# Reading a nanobody interface with a bacterial DUF4143 protein

The target is a bacterial DUF4143 domain-containing protein, possibly just one domain of it.

Target sequence: MCHFLSDVEGYKTDLHFLRDVEGREVDFLVTENRRPWFAVEVKAGSKEVSKNLTYFGQRLEIPFRYQVVSEKDVDIRKDTVRIISLDRFLVSLV

Starting nanobody: QVQLVESGGGLVQAGGSLRLSCAASGFLSRMRIDHWYRQAPGKEREWVAAIDGLGGITHYADSVKGRFTISRDNAKNTVYLQMNSLKPEDTAVYYCNVISLLSLIRVESYWGQGTQVTVSA

The predicted pose of the binder on its target:
């Protein structure tokens, strides 16, 4: 008799581009089992939280929200959004 | 490559506490989300808690808020679930899961084999 954890192996992860009918965009969203987990928006500045990231974050109930910015030496949290410099974000992938 | 191993399950009386661990081996990027799920017999698997790999932001299912705490020890590459005020309804196999962003276009998901938690009345 084979003992598999097939119900846990069946979960699918996907990357999505987000755009609504009014042209609001977020660069990508990661889901697992059709549940949203985190979203990423790339921006030039760090002074304001992305309105699009906040909008989609609330509407889709996205738990983890990352604003990646070209400004150096940024790693701050505002509300539920982490604003982090591109170079630091890229290092976190390795 | 990546292996996740849960431990810390067992039999406990209602009102008691347990601490589960999920130790990871192999490479996981710091851009990841760590989860605990659970599955009771005859039920669908249910999400319990999540923590991000960068900054310790946490989220909980309503059924466990205030009783369970997810945390991470990066030096040990281990995620914990502290379970307090346990109820018989918490009886389940508990699984850890990691969603890891490996590049700007690649995401991988890893699962452990689970650890049994049994809460007696």
């Amino acid at each position: 008799m084979c003992h598999f954890l097939s119900d846990v192996e069946g979960y699918k992860t996907d990357l999505h581009f987000l755009r609504d009918v009014e042209g609001r965009e977020v660069d990508f969203l990661v889901t697992e089992n059709r549940r949203p987990w985190f979203a990423v928006e790339v921006k030039a500045g760090s002074k304001e939280v992305s309105k699009n990231l906040t909008y989609f974050g609330q509407r889709l109930e996205i738990p983890f929200r990352y604003q990646v910015v070209s400004e150096k030496d940024v790693d701050i949290r505002k509300d539920t959004v982490r604003i982090i410099s591109l170079d630091r974000f890229l290092v976190s992938l390795v | 490559q990546v292996q996740l191993v849960e431990s810390g399950g067992g039999l406990v009386q209602a009102g008691g506490s347990l601490r589960l661990s999920c130790a990871a081996s192999g490479f996981l990027s710091r851009m990841r989300i760590d989860h605990w799920y659970r599955q009771a017999p005859g039920k669908e698997r249910e999400w319990v808690a999540a923590i991000d790999g960068l900054g310790g932001i946490t989220h909980y299912a309503d059924s466990v808020k205030g009783r369970f705490t997810i945390s991470r020890d990066n030096a040990k590459n281990t995620v914990y679930l502290q379970m307090n005020s346990l109820k018989p309804e918490d009886t389940a196999v508990y699984y850890c899961n990691v969603i890891s962003l490996l590049s700007l276009i690649r995401v991988e998901s890893y699962w452990g084999q689970g650890t049994q938690v049994t809460v007696s009345a």

The starting design lays CDR1 against the target's helical Phe89, Ser92 and Leu93, and CDR2 against its Phe64 and Tyr66. CDR3 crosses the target's strand residues Phe28, Glu32 and Trp37, while the framework meets its Tyr11. Numbering is sequential along each chain.

All structures and effects here come from a prediction model, and real binding may differ. Each variant is compared with the parent sequence, the best design so far. Mutations are always in the binder.

## Ile105Asp

Problem: What does a negative charge at this CDR3 position do?

Solution: Predicted affinity is essentially unchanged, and the parent sequence stays. Either side chain only grazes the target's Leu15, suggesting a peripheral position. Binder Leu104 gains packing against the target's Leu90 and Leu93, without evident benefit.

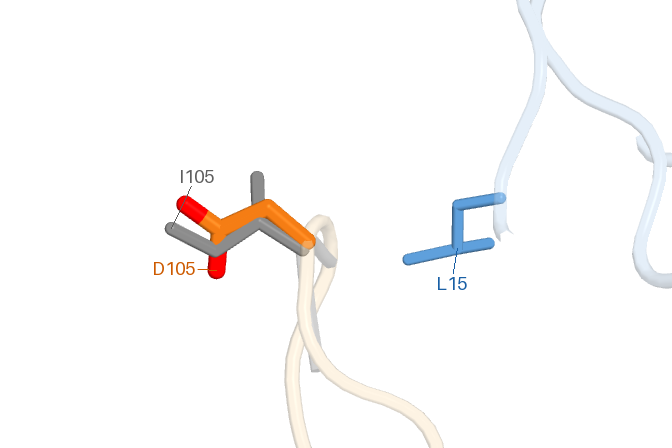
Ile105Asp beside Leu15, with the old side chain gray, the new one orange and target residues blue. In every panel, a dashed line is a polar contact in that particular model; only those that persist from model to model count as bonds in the text.

## Ile57Val

Problem: Does shortening this CDR2 side chain matter?

Solution: The predicted effect is neutral, so Ile57 remains. Valine still rests against the target's Phe64 and Arg77, so the extra carbon appears dispensable.

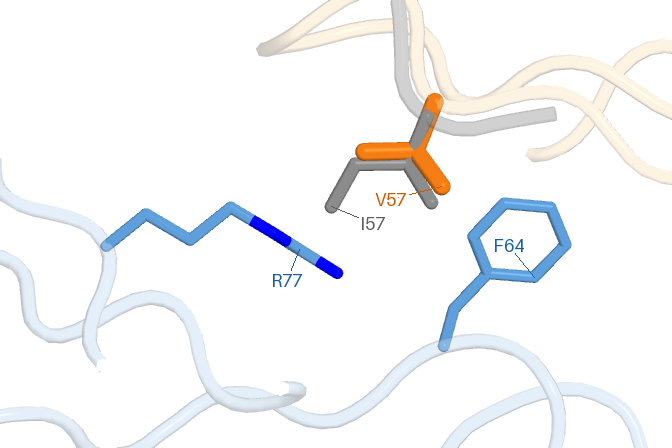
Ile57Val with the target's Phe64 and Arg77.

## Leu102Pro

Problem: How does CDR3 respond to proline here?

Solution: The predicted effect is negative, and the mutation is dropped. Both residues merely brush the target's Leu93. Binder Ser29 even gains hydrogen bonds to the target backbone, and binder Asp52 a salt bridge to target Arg82. The contacts do not explain the loss, though proline may constrain the loop unfavorably.

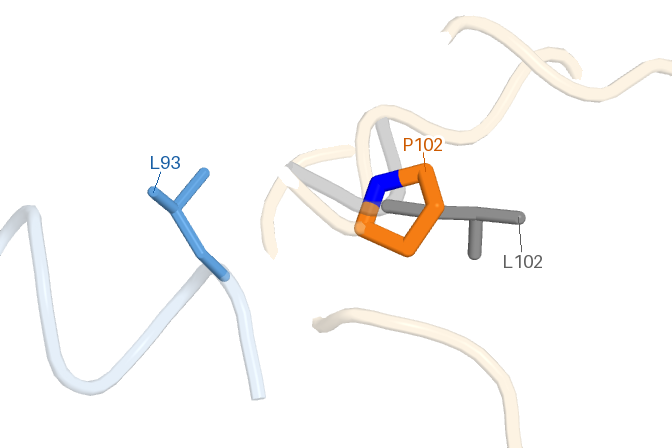
Leu102Pro near the target's Leu93.

## Ile99Phe

Problem: What follows from an aromatic ring at this CDR3 position?

Solution: The mutation is expected to reduce affinity sharply and is discarded. Ile99 lies against the target's Glu32 and Trp37; with phenylalanine, the model cannot place the binder reliably. The rigid ring may be too large for this space.

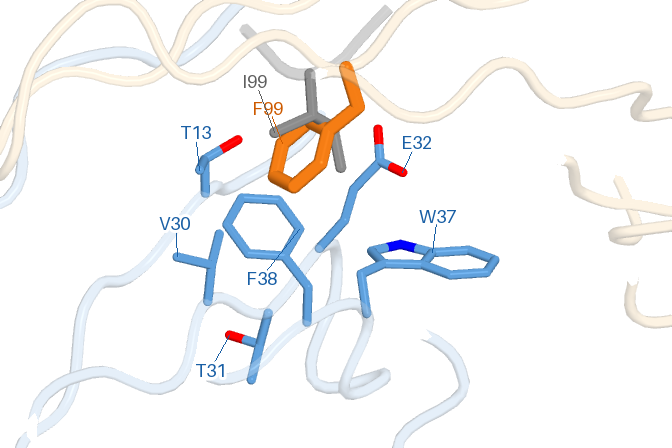
Ile99Phe among target residues including Val30, Glu32, Trp37 and Phe38.

## His35Tyr, Leu102Met and Ser109Arg

Problem: How does one mutation in CDR1 combine with two in CDR3?

Solution: The predicted effect is strongly negative, and none is kept. In the parent sequence, His35 touches target Trp37, Leu102 skims target Leu93, and Ser109 hydrogen-bonds to target Glu32. The variant's binding mode is uncertain. Arginine could complement the glutamate, but it and tyrosine add bulk; no single cause can be identified.

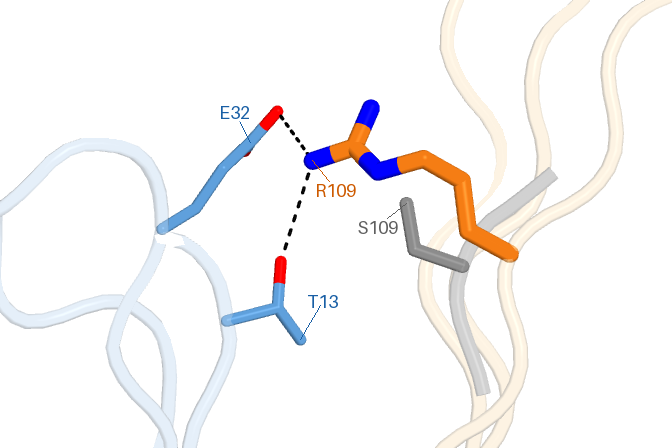
Ser109Arg with the target's Thr13 and Glu32.

## Gly55Ser, Ser103Leu and Leu104Phe

Problem: What happens when these CDR2 and CDR3 residues all grow?

Solution: Expected affinity falls steeply, so the parent sequence stands. The original residues make only glancing contact: Gly55 with target Arg82, Ser103 with target Leu93, and Leu104 with a hydrophobic patch including target Phe28 and Phe89. No dependable complex emerges. Crowding or altered loop shape could be responsible.

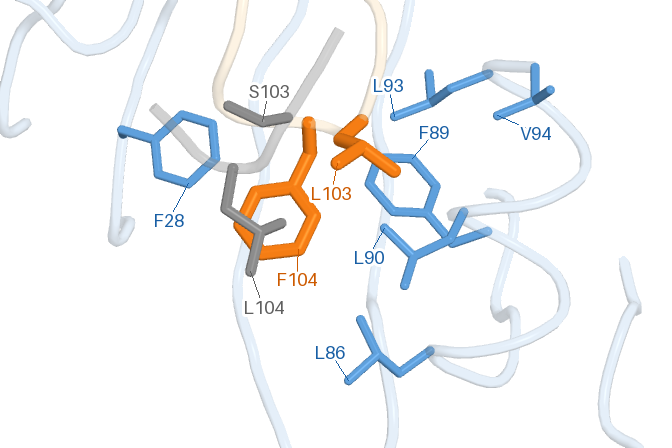
Ser103Leu and Leu104Phe near target residues including Phe28, Phe89 and Leu93.

## Leu101Asn

Problem: How does a polar side chain of similar size fare in CDR3?

Solution: The predicted effect is strongly negative, and leucine stays. Leu101 nestles against the target's Phe28, Phe38 and Leu93, whereas the variant has no well-defined placement. Burying an amide among these nonpolar groups probably costs hydrogen bonds to water without replacing them.

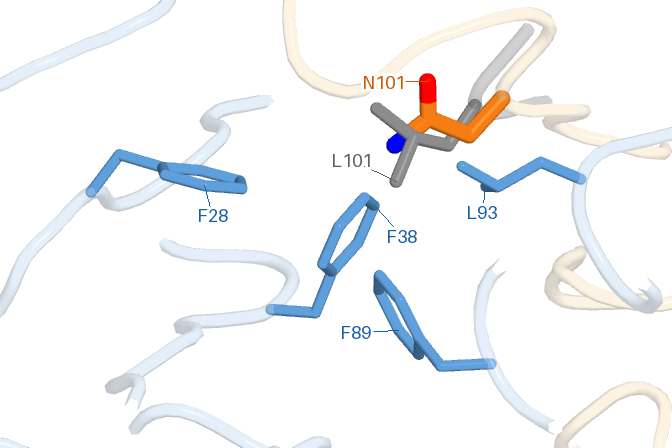
Leu101Asn with the target's Phe28, Phe38, Phe89 and Leu93.

## His59Tyr

Problem: What comes of exchanging one ring for another in CDR2?

Solution: This variant is expected to reduce affinity greatly and is set aside. His59 hydrogen-bonds to the backbone of target Pro63 and lies against that residue and Phe64. With tyrosine, the docking becomes uncertain, perhaps because its more distant hydroxyl cannot reproduce that bond.

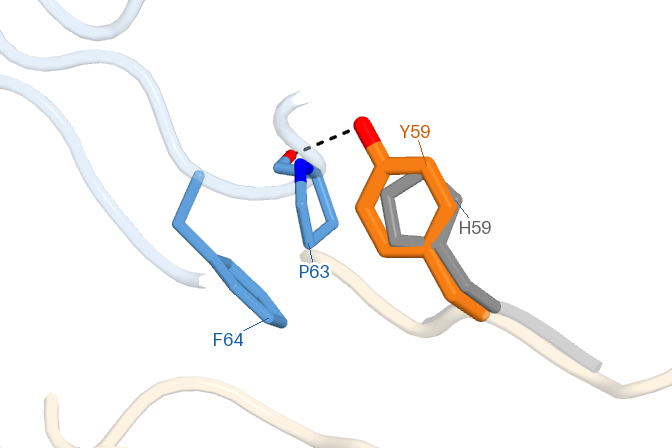
His59Tyr beside the target's Pro63 and Phe64.

## Arg30Asp, Ala50Pro and Leu104Ile

Problem: What results from one mutation in each CDR?

Solution: The predicted effect is severely negative, and all are dropped. Arg30 originally pairs backbone to backbone with target Ser92, Ala50 fits against target Trp37 and Phe64, and Leu104 skirts the hydrophobic patch. The model finds no convincing arrangement for the variant. Proline might distort the binder's strand, but charge reversal or altered branching could also contribute.

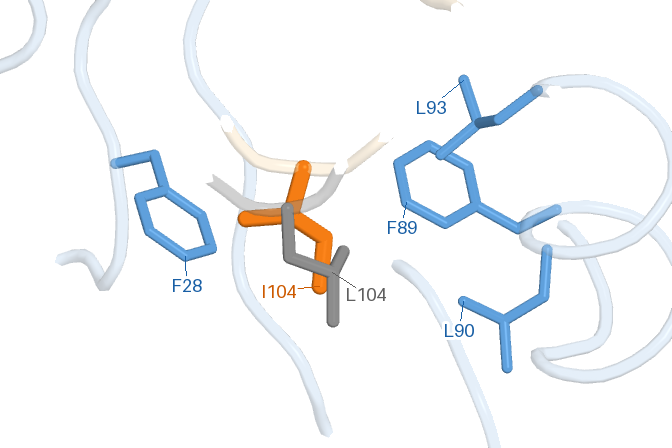
Leu104Ile near the target's Phe28, Phe89, Leu90 and Leu93.

## Ile105Leu

Problem: Does moving the branch of this CDR3 side chain matter?

Solution: No appreciable change in affinity is expected, and the parent sequence is retained. Leucine, like isoleucine and aspartate, scarcely reaches target Leu15.

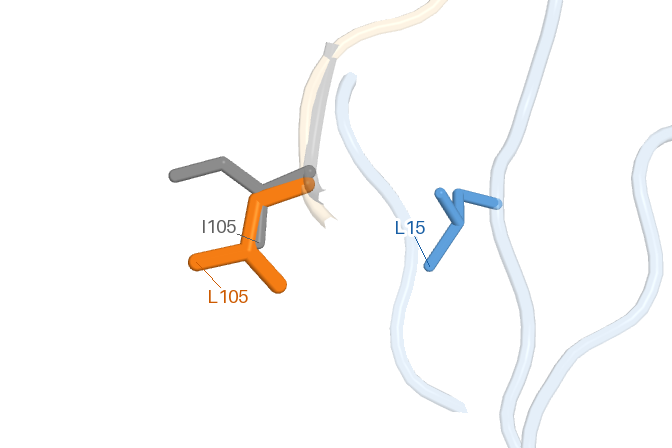
Ile105Leu near the target's Leu15.

## His35Ile

Problem: What does an aliphatic residue do at this CDR1 position?

Solution: It is expected to enhance affinity, and the variant becomes the parent sequence. Like histidine, isoleucine contacts the target's Trp37, but its compact, nonpolar shape may suit the indole better. New hydrogen bonds also link binder Tyr37 to target Glu32, and the backbone of binder Arg45 to target Tyr11.

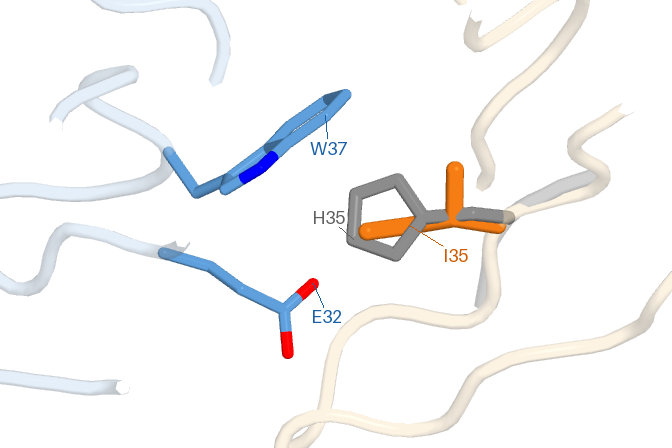
His35Ile with the target's Glu32 and Trp37.

## Met31Phe and Leu104Met

Problem: How do these hydrophobic exchanges in CDR1 and CDR3 fare together?

Solution: The predicted effect is positive, and both enter the parent sequence. Phe31 keeps methionine's contacts with the target's Phe38, Tyr66, Phe89, Ser92 and Leu93, including the backbone bond to Ser92. Residue 104 shifts from target Phe28 to Phe89, perhaps helped by methionine's flexibility. Neither mutation can be credited alone.

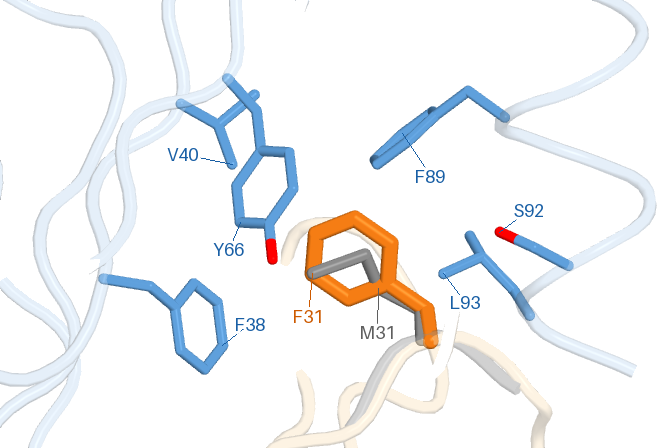
Met31Phe among target residues including Phe38, Tyr66, Phe89 and Leu93.

## Ile105Asp on the updated parent sequence

Problem: What does this CDR3 aspartate do in its new setting?

Solution: The predicted effect is again neutral, so it is not adopted. Contact with target Leu15 remains marginal, consistent with a position that tolerates charge.

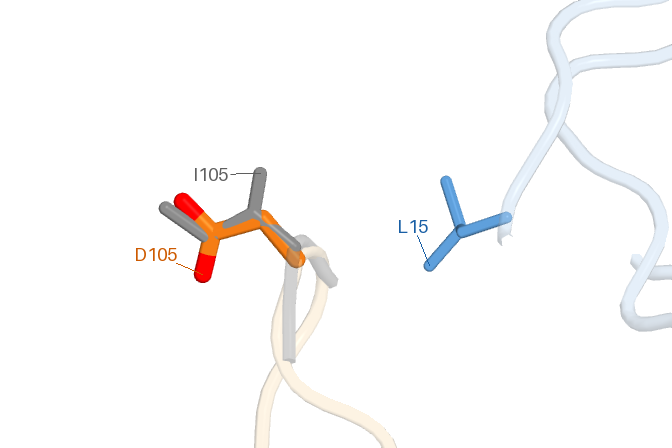
Ile105Asp beside the target's Leu15.

## Phe31Met and Ile57Asp

Problem: What happens when CDR1 regains methionine and CDR2 gains aspartate?

Solution: The pair is expected to reduce affinity and is not kept. Asp57 forms a salt bridge with target Arg77 but loses isoleucine's packing against it. Met31 preserves the packing at its site, without the backbone bond to target Ser92.

The framework bonds gained with Ile35 also disappear, while binder Tyr37 and Trp111 bond to target Trp37 and Glu32, respectively. This rearrangement may outweigh the salt bridge.

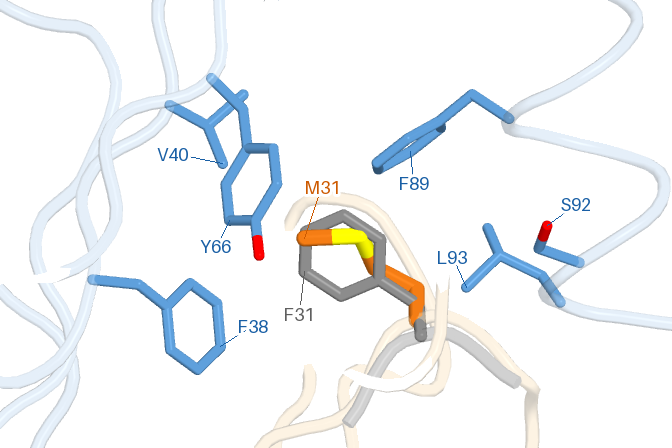
Phe31Met with target residues including Phe38, Tyr66, Phe89 and Ser92.

## Phe31Met, Ile57Glu and Ile105Asp

Problem: What happens when the same reversion accompanies glutamate in CDR2 and aspartate in CDR3?

Solution: The combination is expected to enhance affinity and becomes the parent sequence. Glu57 forms a salt bridge with target Arg77 while packing against both Arg77 and Phe64. Met31 retains the backbone bond to target Ser92, and Asp105 lightly touches target His3 and Leu15. Binder Leu54 loses contact with target Arg82.

Glutamate's longer chain plausibly supplies both charge and packing, although this variant does not isolate its contribution.

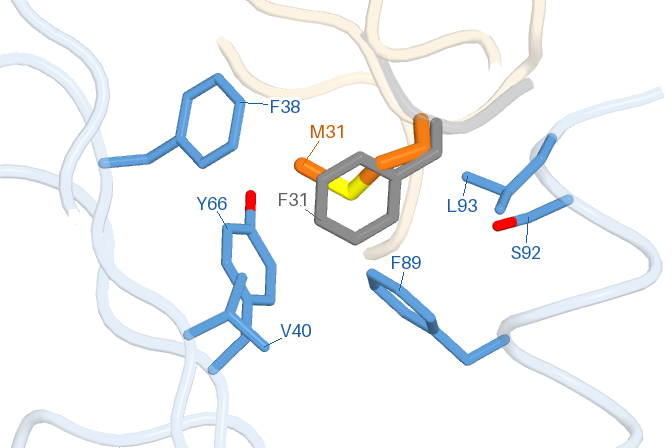
Phe31Met amid the target's Phe38, Tyr66, Phe89, Ser92 and Leu93.

## Asp52Phe and Leu54Ser

Problem: What if polar and hydrophobic character trade places in CDR2?

Solution: The predicted effect is strongly negative, so neither is retained. Asp52 hydrogen-bonds to target Tyr66 and touches Phe64, while Leu54 leans on the same tyrosine. The variant cannot be positioned with confidence. Phenylalanine cannot make that side-chain bond and serine offers little nonpolar surface, so either could be responsible.

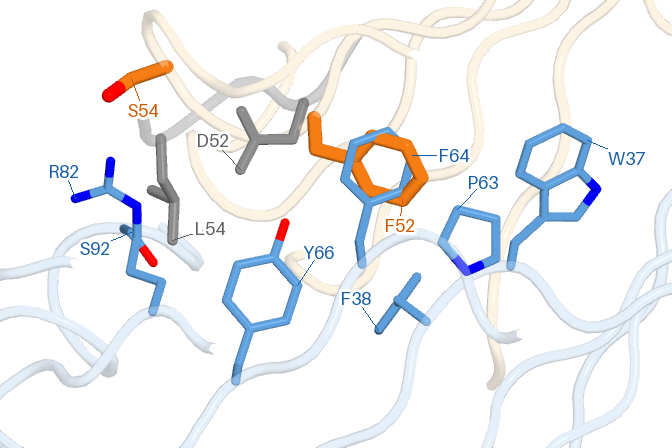
Asp52Phe and Leu54Ser, with the variant laid onto the earlier design's pose, near the target's Phe64, Tyr66 and Arg82.

## What the predictions favor

The best design carries His35Ile, Ile57Glu, Leu104Met and Ile105Asp. Its interface is confidently modelled, and its predicted binding is far better than the starting design's.

Final nanobody: QVQLVESGGGLVQAGGSLRLSCAASGFLSRMRIDIWYRQAPGKEREWVAAIDGLGGETHYADSVKGRFTISRDNAKNTVYLQMNSLKPEDTAVYYCNVISLLSMDRVESYWGQGTQVTVSA

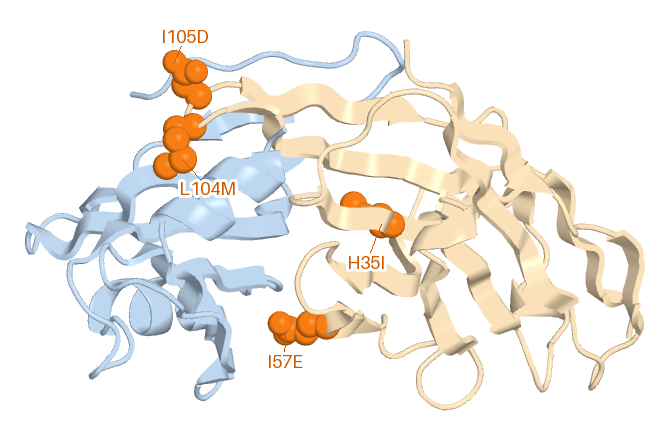
The final complex, with the target pale blue, the binder pale orange and side chains that differ from the start as orange spheres.

The predictions favor well-fitted hydrophobic side chains: methionine or phenylalanine at binder position 31, leucine at 101 and possibly methionine at 104, covering the target's Phe28, Phe38, Phe89 and Leu93. Against target Trp37, they favor isoleucine at binder positions 35 and 99.

Polar contacts accompany this packing. The best design joins binder Asp52 to target Tyr66, His59 to target Pro63's backbone, Glu57 to target Arg77, and both Tyr37 and Ser109 to target Glu32. Binder position 105 is permissive.

The binder mutations to avoid are phenylalanine at 99, asparagine at 101, tyrosine at 59 and proline at 102. Changing Asp52 and Leu54 together also calls for caution, as does adding a salt bridge at the expense of existing packing.